# Fitting a helical minibinder to a Lacibacter lipocalin-like protein

The binder covers a patch of β-strands on a lipocalin-like protein from Lacibacter, together with adjoining loops and a short helical segment. Methionine, valine and aromatic side chains lie here among threonines and lysines.

Target sequence: MKKLTQLKSHLLFAVLFSVTIASCKKDTTQTAKNIQGLWVGTIGNSSSSGVPYSLAIKSDGKITFEGYAGNVYHFGVGTWTLSANTFTANVTTMYGISSNVGVQQRLTATFNPSNGTLTNGTYVNVNPANDNGTFAVTKVY

The 63-residue minibinder meets this surface with its first two helices.

Starting sequence: MKIKLTEEQAYALAEYIMENPSFTQAQRRELLRAAYELSKGIDVEVSEETEKTIKEFLEELEK

Every structure and change in binding described here is predicted, not measured. Each trial mutates the parent, meaning the best design so far.

## Trial 1: E8D+A10L+R33Q

Judged against the parent, E8D+A10L+R33Q confers greatly improved predicted binding. On helix 1, Asp8 forms a salt bridge to target Lys62 that Glu8 lacks, and Leu10 rests against target Phe75 and Met94, where alanine only grazes the methionine. On helix 2, Gln33 trades arginine's contacts with target Tyr95 and Gly96 for packing on Val101 and a main-chain hydrogen bond with Met94.

Better hydrophobic coverage may contribute, but no mutation can be credited individually. All three are carried forward.

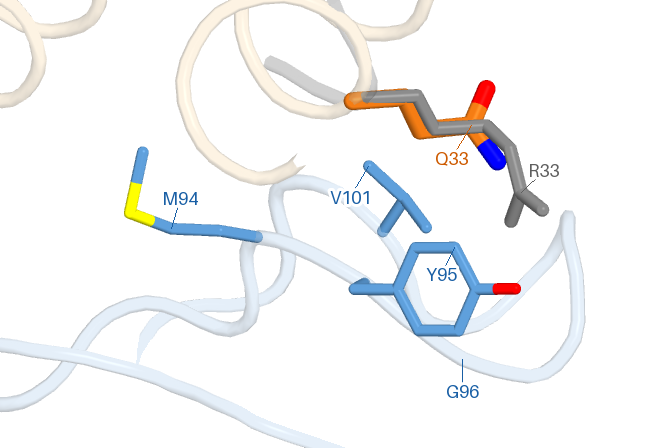
R33Q with target Met94, Tyr95, Gly96 and Val101, showing the old side chain in gray, the new in orange and target residues in blue. Only one of the repeated predictions is pictured each time, with dashes for its possible hydrogen bonds; the text goes by what most predictions agree on, which may be fewer bonds.

## Trial 2: R29I

Calculations indicate that R29I strongly disfavors complex formation. Arg29, on helix 2, hydrogen-bonds to target Ser98 and lies against Val101. Isoleucine instead touches target Phe75, with the binder in a different pose. Its side chain cannot donate a hydrogen bond, which suggests that the polar link helps position the helix. The parent is retained.

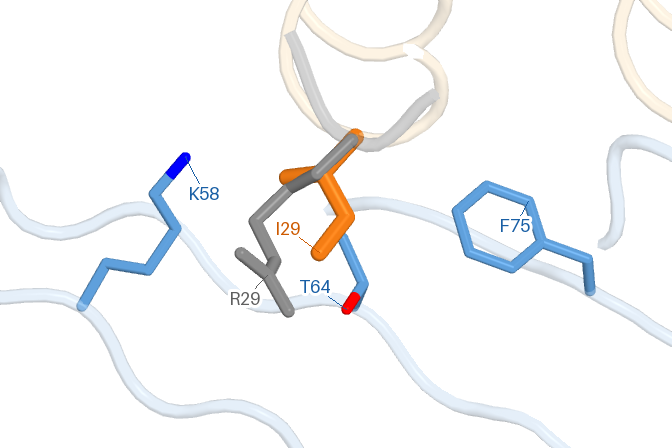
R29I with target Lys58, Thr64 and Phe75, the old binder superimposed on the new pose.

## Trial 3: E37L

With E37L, the variant is expected to outperform the parent as a binder. Glu37, on helix 2, hardly reaches target Tyr95, whereas leucine packs against it. A nonpolar side chain is probably a better neighbor for the aromatic ring than a carboxylate, which prefers to stay hydrated. Leu37 is kept.

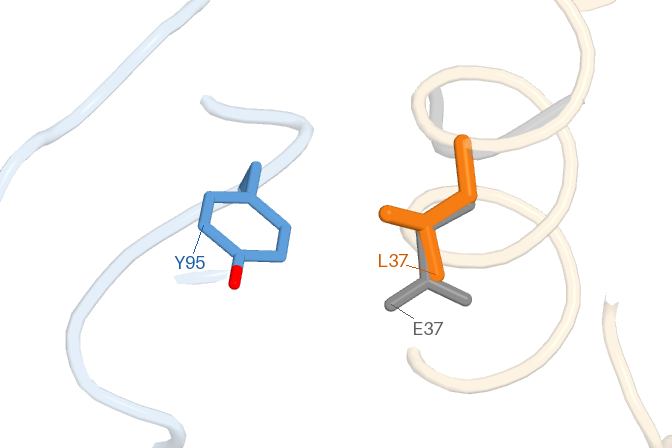
E37L beside target Tyr95.

## Trial 4: Y11F

The predicted effect of Y11F on binding is favorable. Tyr11, on helix 1, contacts target Lys62, Ile63 and Val77; phenylalanine keeps these and adds Lys58 and Thr64. Removing the hydroxyl may let the ring settle against the strands without the cost of burying a polar group. Phe11 joins the parent.

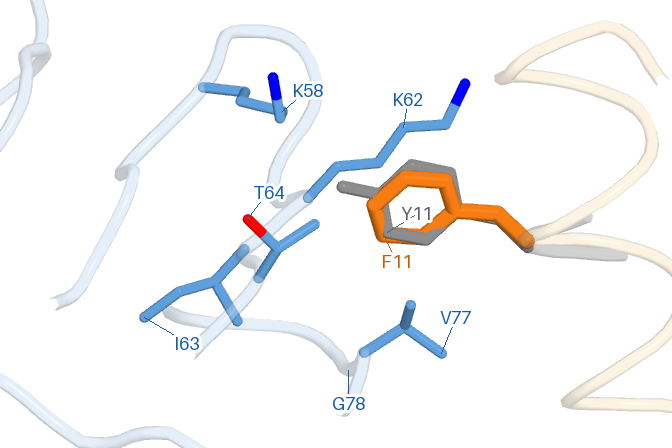
Y11F among target Lys58, Lys62, Ile63, Thr64, Val77 and Gly78.

## Trial 5: D8L+A14K+R29G

For D8L+A14K+R29G, the prediction is sharply reduced binding. No reliable pose emerges, so only the parent's contacts offer clues. The mutations remove the side chains that bond to target Lys62 and Ser98, and put a long, charged lysine where Ala14 meets target Met94. Any of these could matter, and none is kept.

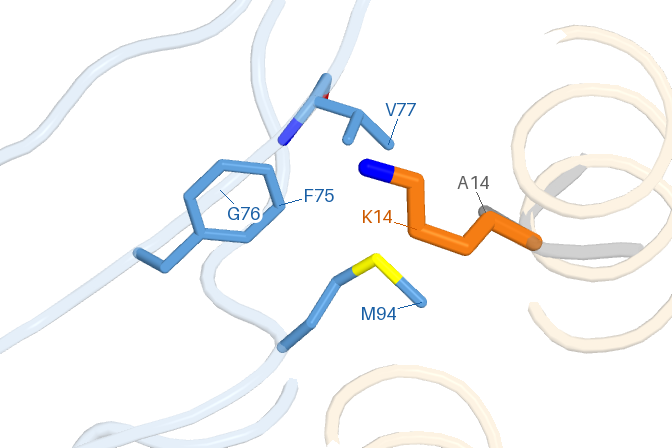
A14K with target Phe75, Gly76, Val77 and Met94, the variant superimposed on the parent's pose.

## Trial 6: F11A+A14V+M18T+R29Y

Relative to the parent, F11A+A14V+M18T+R29Y confers greatly diminished predicted binding. The variant cannot be placed with confidence. It lacks the ring that spans the target's strands, adds bulk beside target Met94, shortens the side chain reaching Thr92 and Gln104, and replaces the partner of Ser98. These effects cannot be separated, and the parent stands.

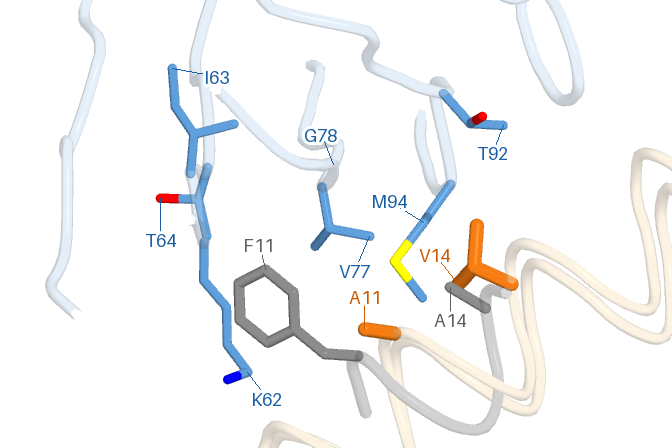
F11A+A14V with target Lys62, Ile63, Thr64, Val77, Gly78, Thr92 and Met94.

## Trial 7: D8M+R29A+Q33F+Y36W

D8M+R29A+Q33F+Y36W is calculated to disfavor the complex strongly. Its pose is too uncertain to assign contacts. The polar partners of target Lys62 and Ser98 are gone, and the larger rings might crowd the surface where binder Gln33 meets target Val101 and binder Tyr36 meets target Phe75 and Tyr95. The set is discarded.

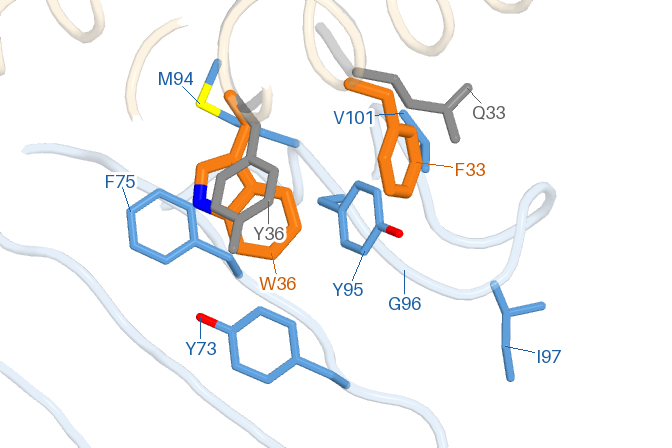
Q33F+Y36W with target Tyr73, Phe75, Met94, Tyr95, Gly96, Ile97 and Val101, the variant superimposed on the parent's pose.

## Trial 8: T6N

The T6N variant is expected to roughly match the parent as a binder. Neither threonine nor asparagine at this loop position makes lasting contact with the target, consistent with a neutral exchange of small polar residues. The parent keeps Thr6.

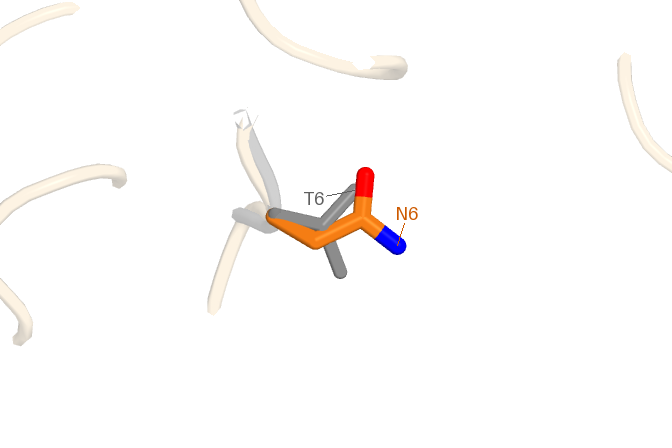
T6N, with no target residue near enough to draw.

## Trial 9: M18F+R29Y+L32A

The computed effect of M18F+R29Y+L32A on binding is unfavorable. In a shifted pose, Phe18 keeps target Thr92 and exchanges Gln104 for Met94, Val101 and Gly102. Binder Tyr29 touches target Ser98 without arginine's hydrogen bond, and binder Ala32 falls short of target Val101.

The binder's Gln33 also loses its main-chain bond to target Met94. The new contacts, including a hydrogen bond from binder Tyr36 to target Tyr73, apparently fail to compensate. The parent is unchanged.

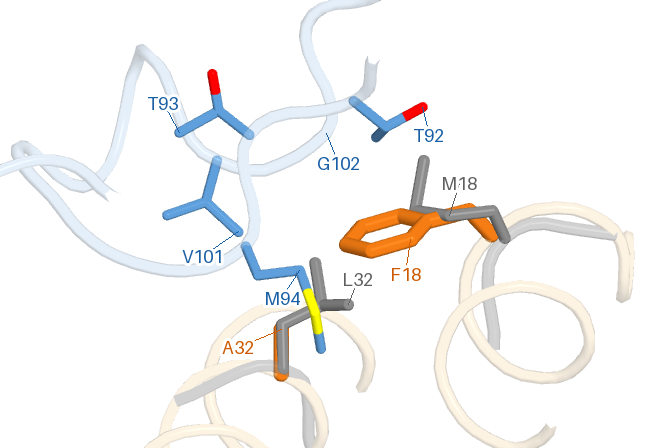
M18F+L32A with target Thr92, Thr93, Met94, Val101 and Gly102, the old binder superimposed on the new pose.

## Trial 10: T6N+R29K+K40R+E62A

T6N+R29K+K40R+E62A is predicted to enhance binding. Lys29, long and positively charged like arginine, preserves both the hydrogen bond to the backbone of target Ser98 and the packing on Val101. Binder positions 6, 40 and 62 have no persistent target partner before or after. The contacts therefore do not explain the gain. All four mutations are carried forward.

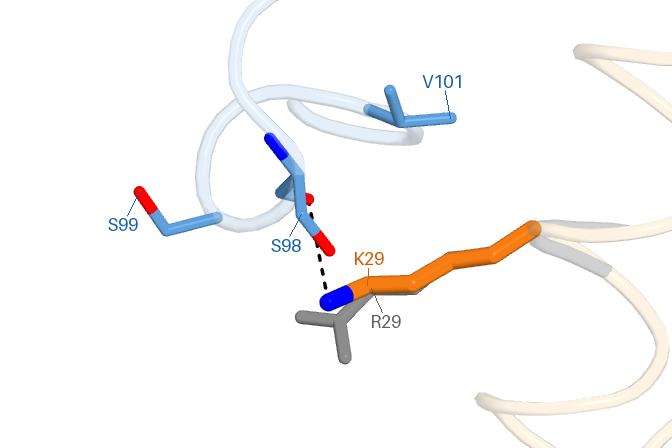
R29K with target Ser98, Ser99 and Val101, the old binder superimposed on the new pose.

## Trial 11: L32F

Compared with the parent, L32F confers diminished predicted binding. Leu32, on helix 2, sits against target Met94 and Val101. Phenylalanine also reaches target Thr92 and Gly102, but binder Met18 loses contact with target Gln104. The ring seems to gain its extra contacts by disturbing a neighbor, and Leu32 stays.

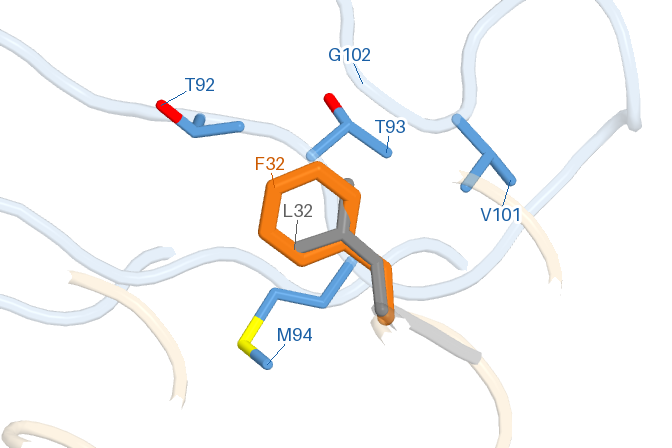
L32F with target Thr92, Thr93, Met94, Val101 and Gly102.

## Trial 12: A14I

Calculations indicate that A14I strongly disfavors association. Ala14, on helix 1, lies against target Met94. Isoleucine adds target Val77, but the pose shifts and binder Leu10 leaves target Phe75, even as helix 2 gains contacts. A methyl group probably fits here where a bulky, β-branched side chain cannot without moving the binder. Ala14 is retained.

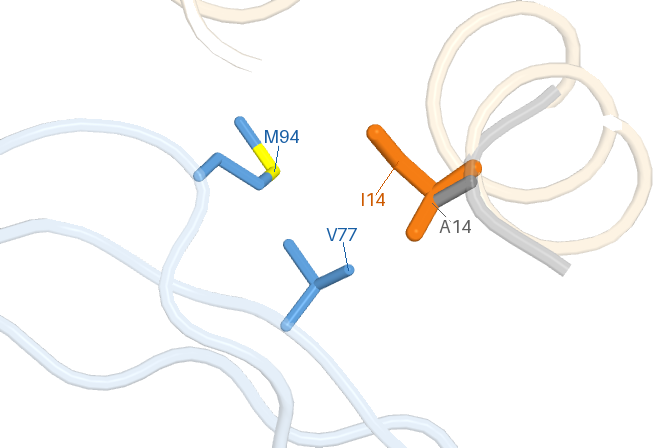
A14I beside target Val77 and Met94.

## Trial 13: E19V

If E19V is made, the variant is expected to bind about as well as the parent. Although position 19 follows Met18 on helix 1, neither glutamate nor valine engages the target steadily, so the added hydrophobicity has no evident partner. The mutation is not adopted.

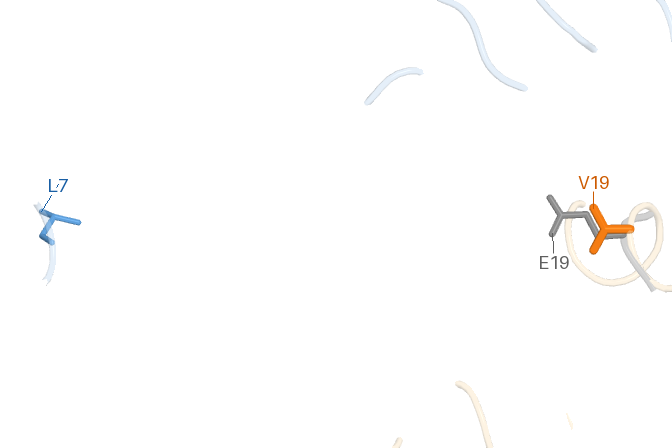
E19V with target Leu7.

## Trial 14: E60Q

The modelled effect of E60Q on binding is essentially neutral. Binder position 60 lies on helix 3, and neither the acid nor its amide holds a contact with the target. This charge appears unimportant to the interface, and the parent stands.

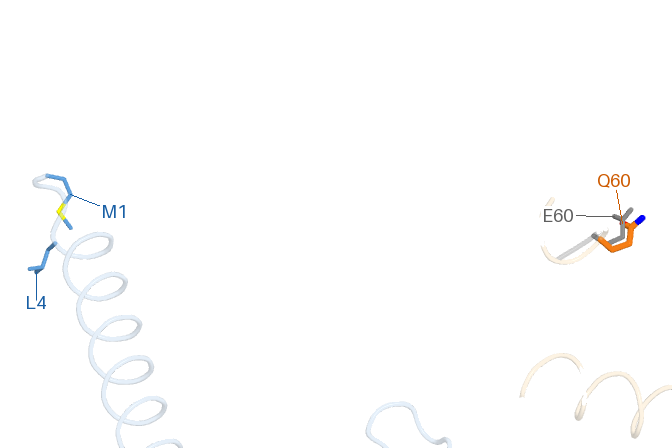
E60Q with target Met1 and Leu4.

## Trial 15: D8S

For D8S, the prediction is little change in binding. Asp8 forms a salt bridge with target Lys62 but also lies near the negative charge of target Asp60. Serine engages neither, so the lost attraction and relieved repulsion may cancel. Asp8 remains, although its salt bridge appears dispensable.

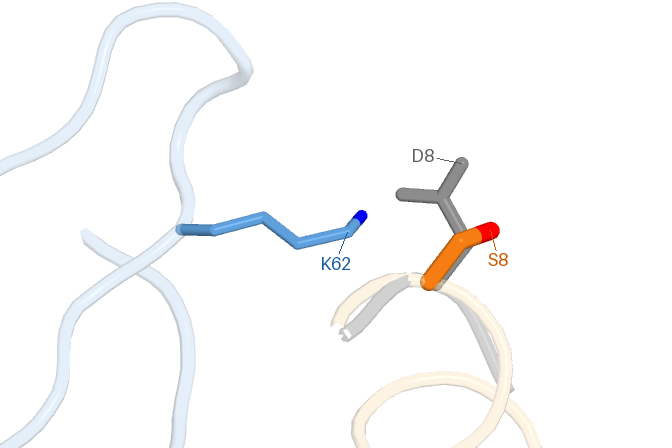
D8S beside target Lys62.

## Trial 16: F11E+N20L+L32W+L61F

Judged against the parent, F11E+N20L+L32W+L61F confers much weaker predicted binding. Glu11 gains a salt bridge to target Lys58 but surrenders the ring's packing on Ile63, Thr64 and Val77. Binder Trp32 spreads onto target Thr92 and Gly102, as phenylalanine does in trial 11, while binder positions 20 and 61 stay off the interface. Lost packing and excess bulk may both contribute. The set is dropped.

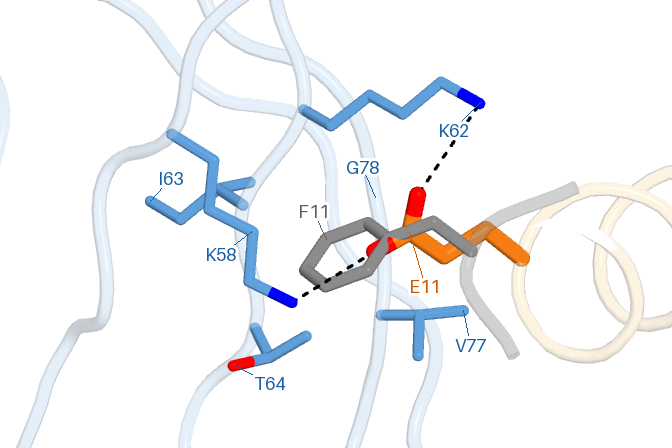
F11E among target Lys58, Lys62, Ile63, Thr64, Val77 and Gly78.

## Trial 17: M18R

M18R is calculated to disfavor complex formation. Met18, on helix 1, touches target Thr92 and Gln104, whereas arginine keeps only Gln104. An uncharged thioether probably suits the partly nonpolar threonine better than a guanidinium group does. The parent keeps Met18.

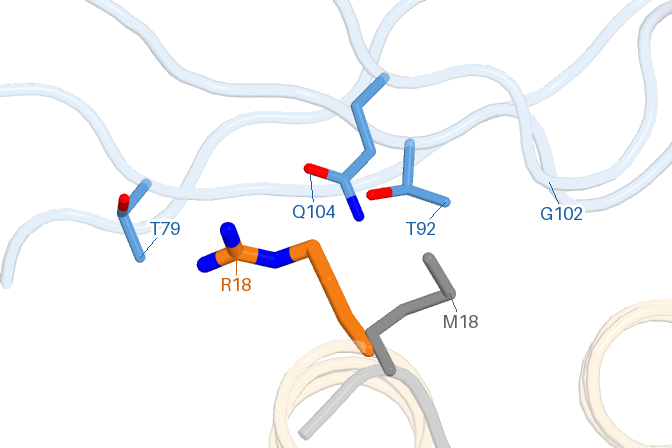
M18R with target Thr79, Thr92, Gly102 and Gln104.

## Trial 18: L32V

If L32V is made, the parent is expected to remain by far the better binder. The shorter valine still touches target Met94 but misses Val101, and binder Gln33 loses its main-chain hydrogen bond. Together with L32F, this suggests a site sensitive to size and shape as well as hydrophobicity. Leu32 is retained.

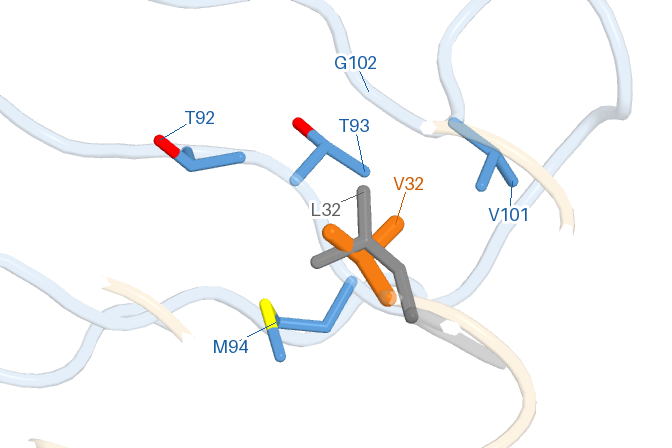
L32V with target Thr92, Thr93, Met94, Val101 and Gly102.

## Trial 19: E7D+L10I+E60Q+L61V

The predicted effect of E7D+L10I+E60Q+L61V on binding is strongly unfavorable. Glu7, on helix 1, lies along target Lys58 and pairs with its charge; the shorter aspartate does neither. Binder Ile10 keeps target Met94 but loses Phe75. Binder positions 60 and 61 remain out of steady contact, making the helix 1 mutations the likelier causes, though neither is tested alone. The parent stands.

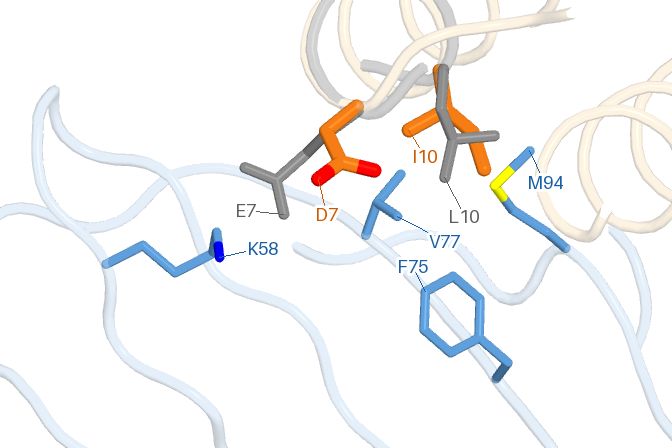
E7D+L10I with target Lys58, Phe75, Val77 and Met94.

## The final design

The best design is the variant from trial 10, which carries T6N+E8D+A10L+Y11F+R29K+R33Q+E37L+K40R+E62A. It is predicted to bind far better than the starting design, and its interface is modelled with confidence.

Final sequence: MKIKLNEDQLFALAEYIMENPSFTQAQRKELLQAAYLLSRGIDVEVSEETEKTIKEFLEELAK

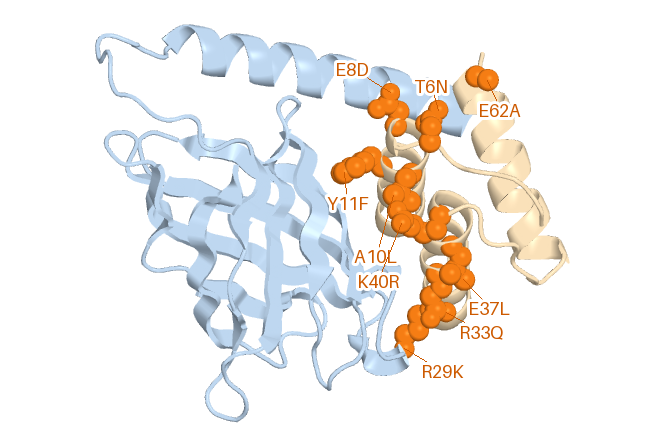
The final complex, with the target in pale blue, the binder in pale orange and side chains that differ from the start as orange spheres.

## What this target wants from a binder

The predictions favor closely fitted nonpolar side chains around target Met94 and across the neighboring strands. On binder helix 1, this means leucine at position 10 to reach target Phe75, phenylalanine at 11 over Ile63, Thr64 and Val77, a small alanine at 14, and methionine at 18 against Thr92 and Gln104. On helix 2, leucine at 32 spans target Met94 and Val101, while tyrosine at 36 and leucine at 37 cover the aromatic patch around Tyr95.

The favored designs also keep polar links: lysine or arginine at binder position 29 for the backbone of target Ser98, and a main-chain bond from binder Gln33 to target Met94. Binder Glu7 may help by pairing with target Lys58.

The predictions argue against bulk at binder position 14, arginine at 18, loss of the hydrogen bond at 29, and a larger or smaller residue at 32. Extra contacts are a poor guide when they come at the expense of those the binder already makes.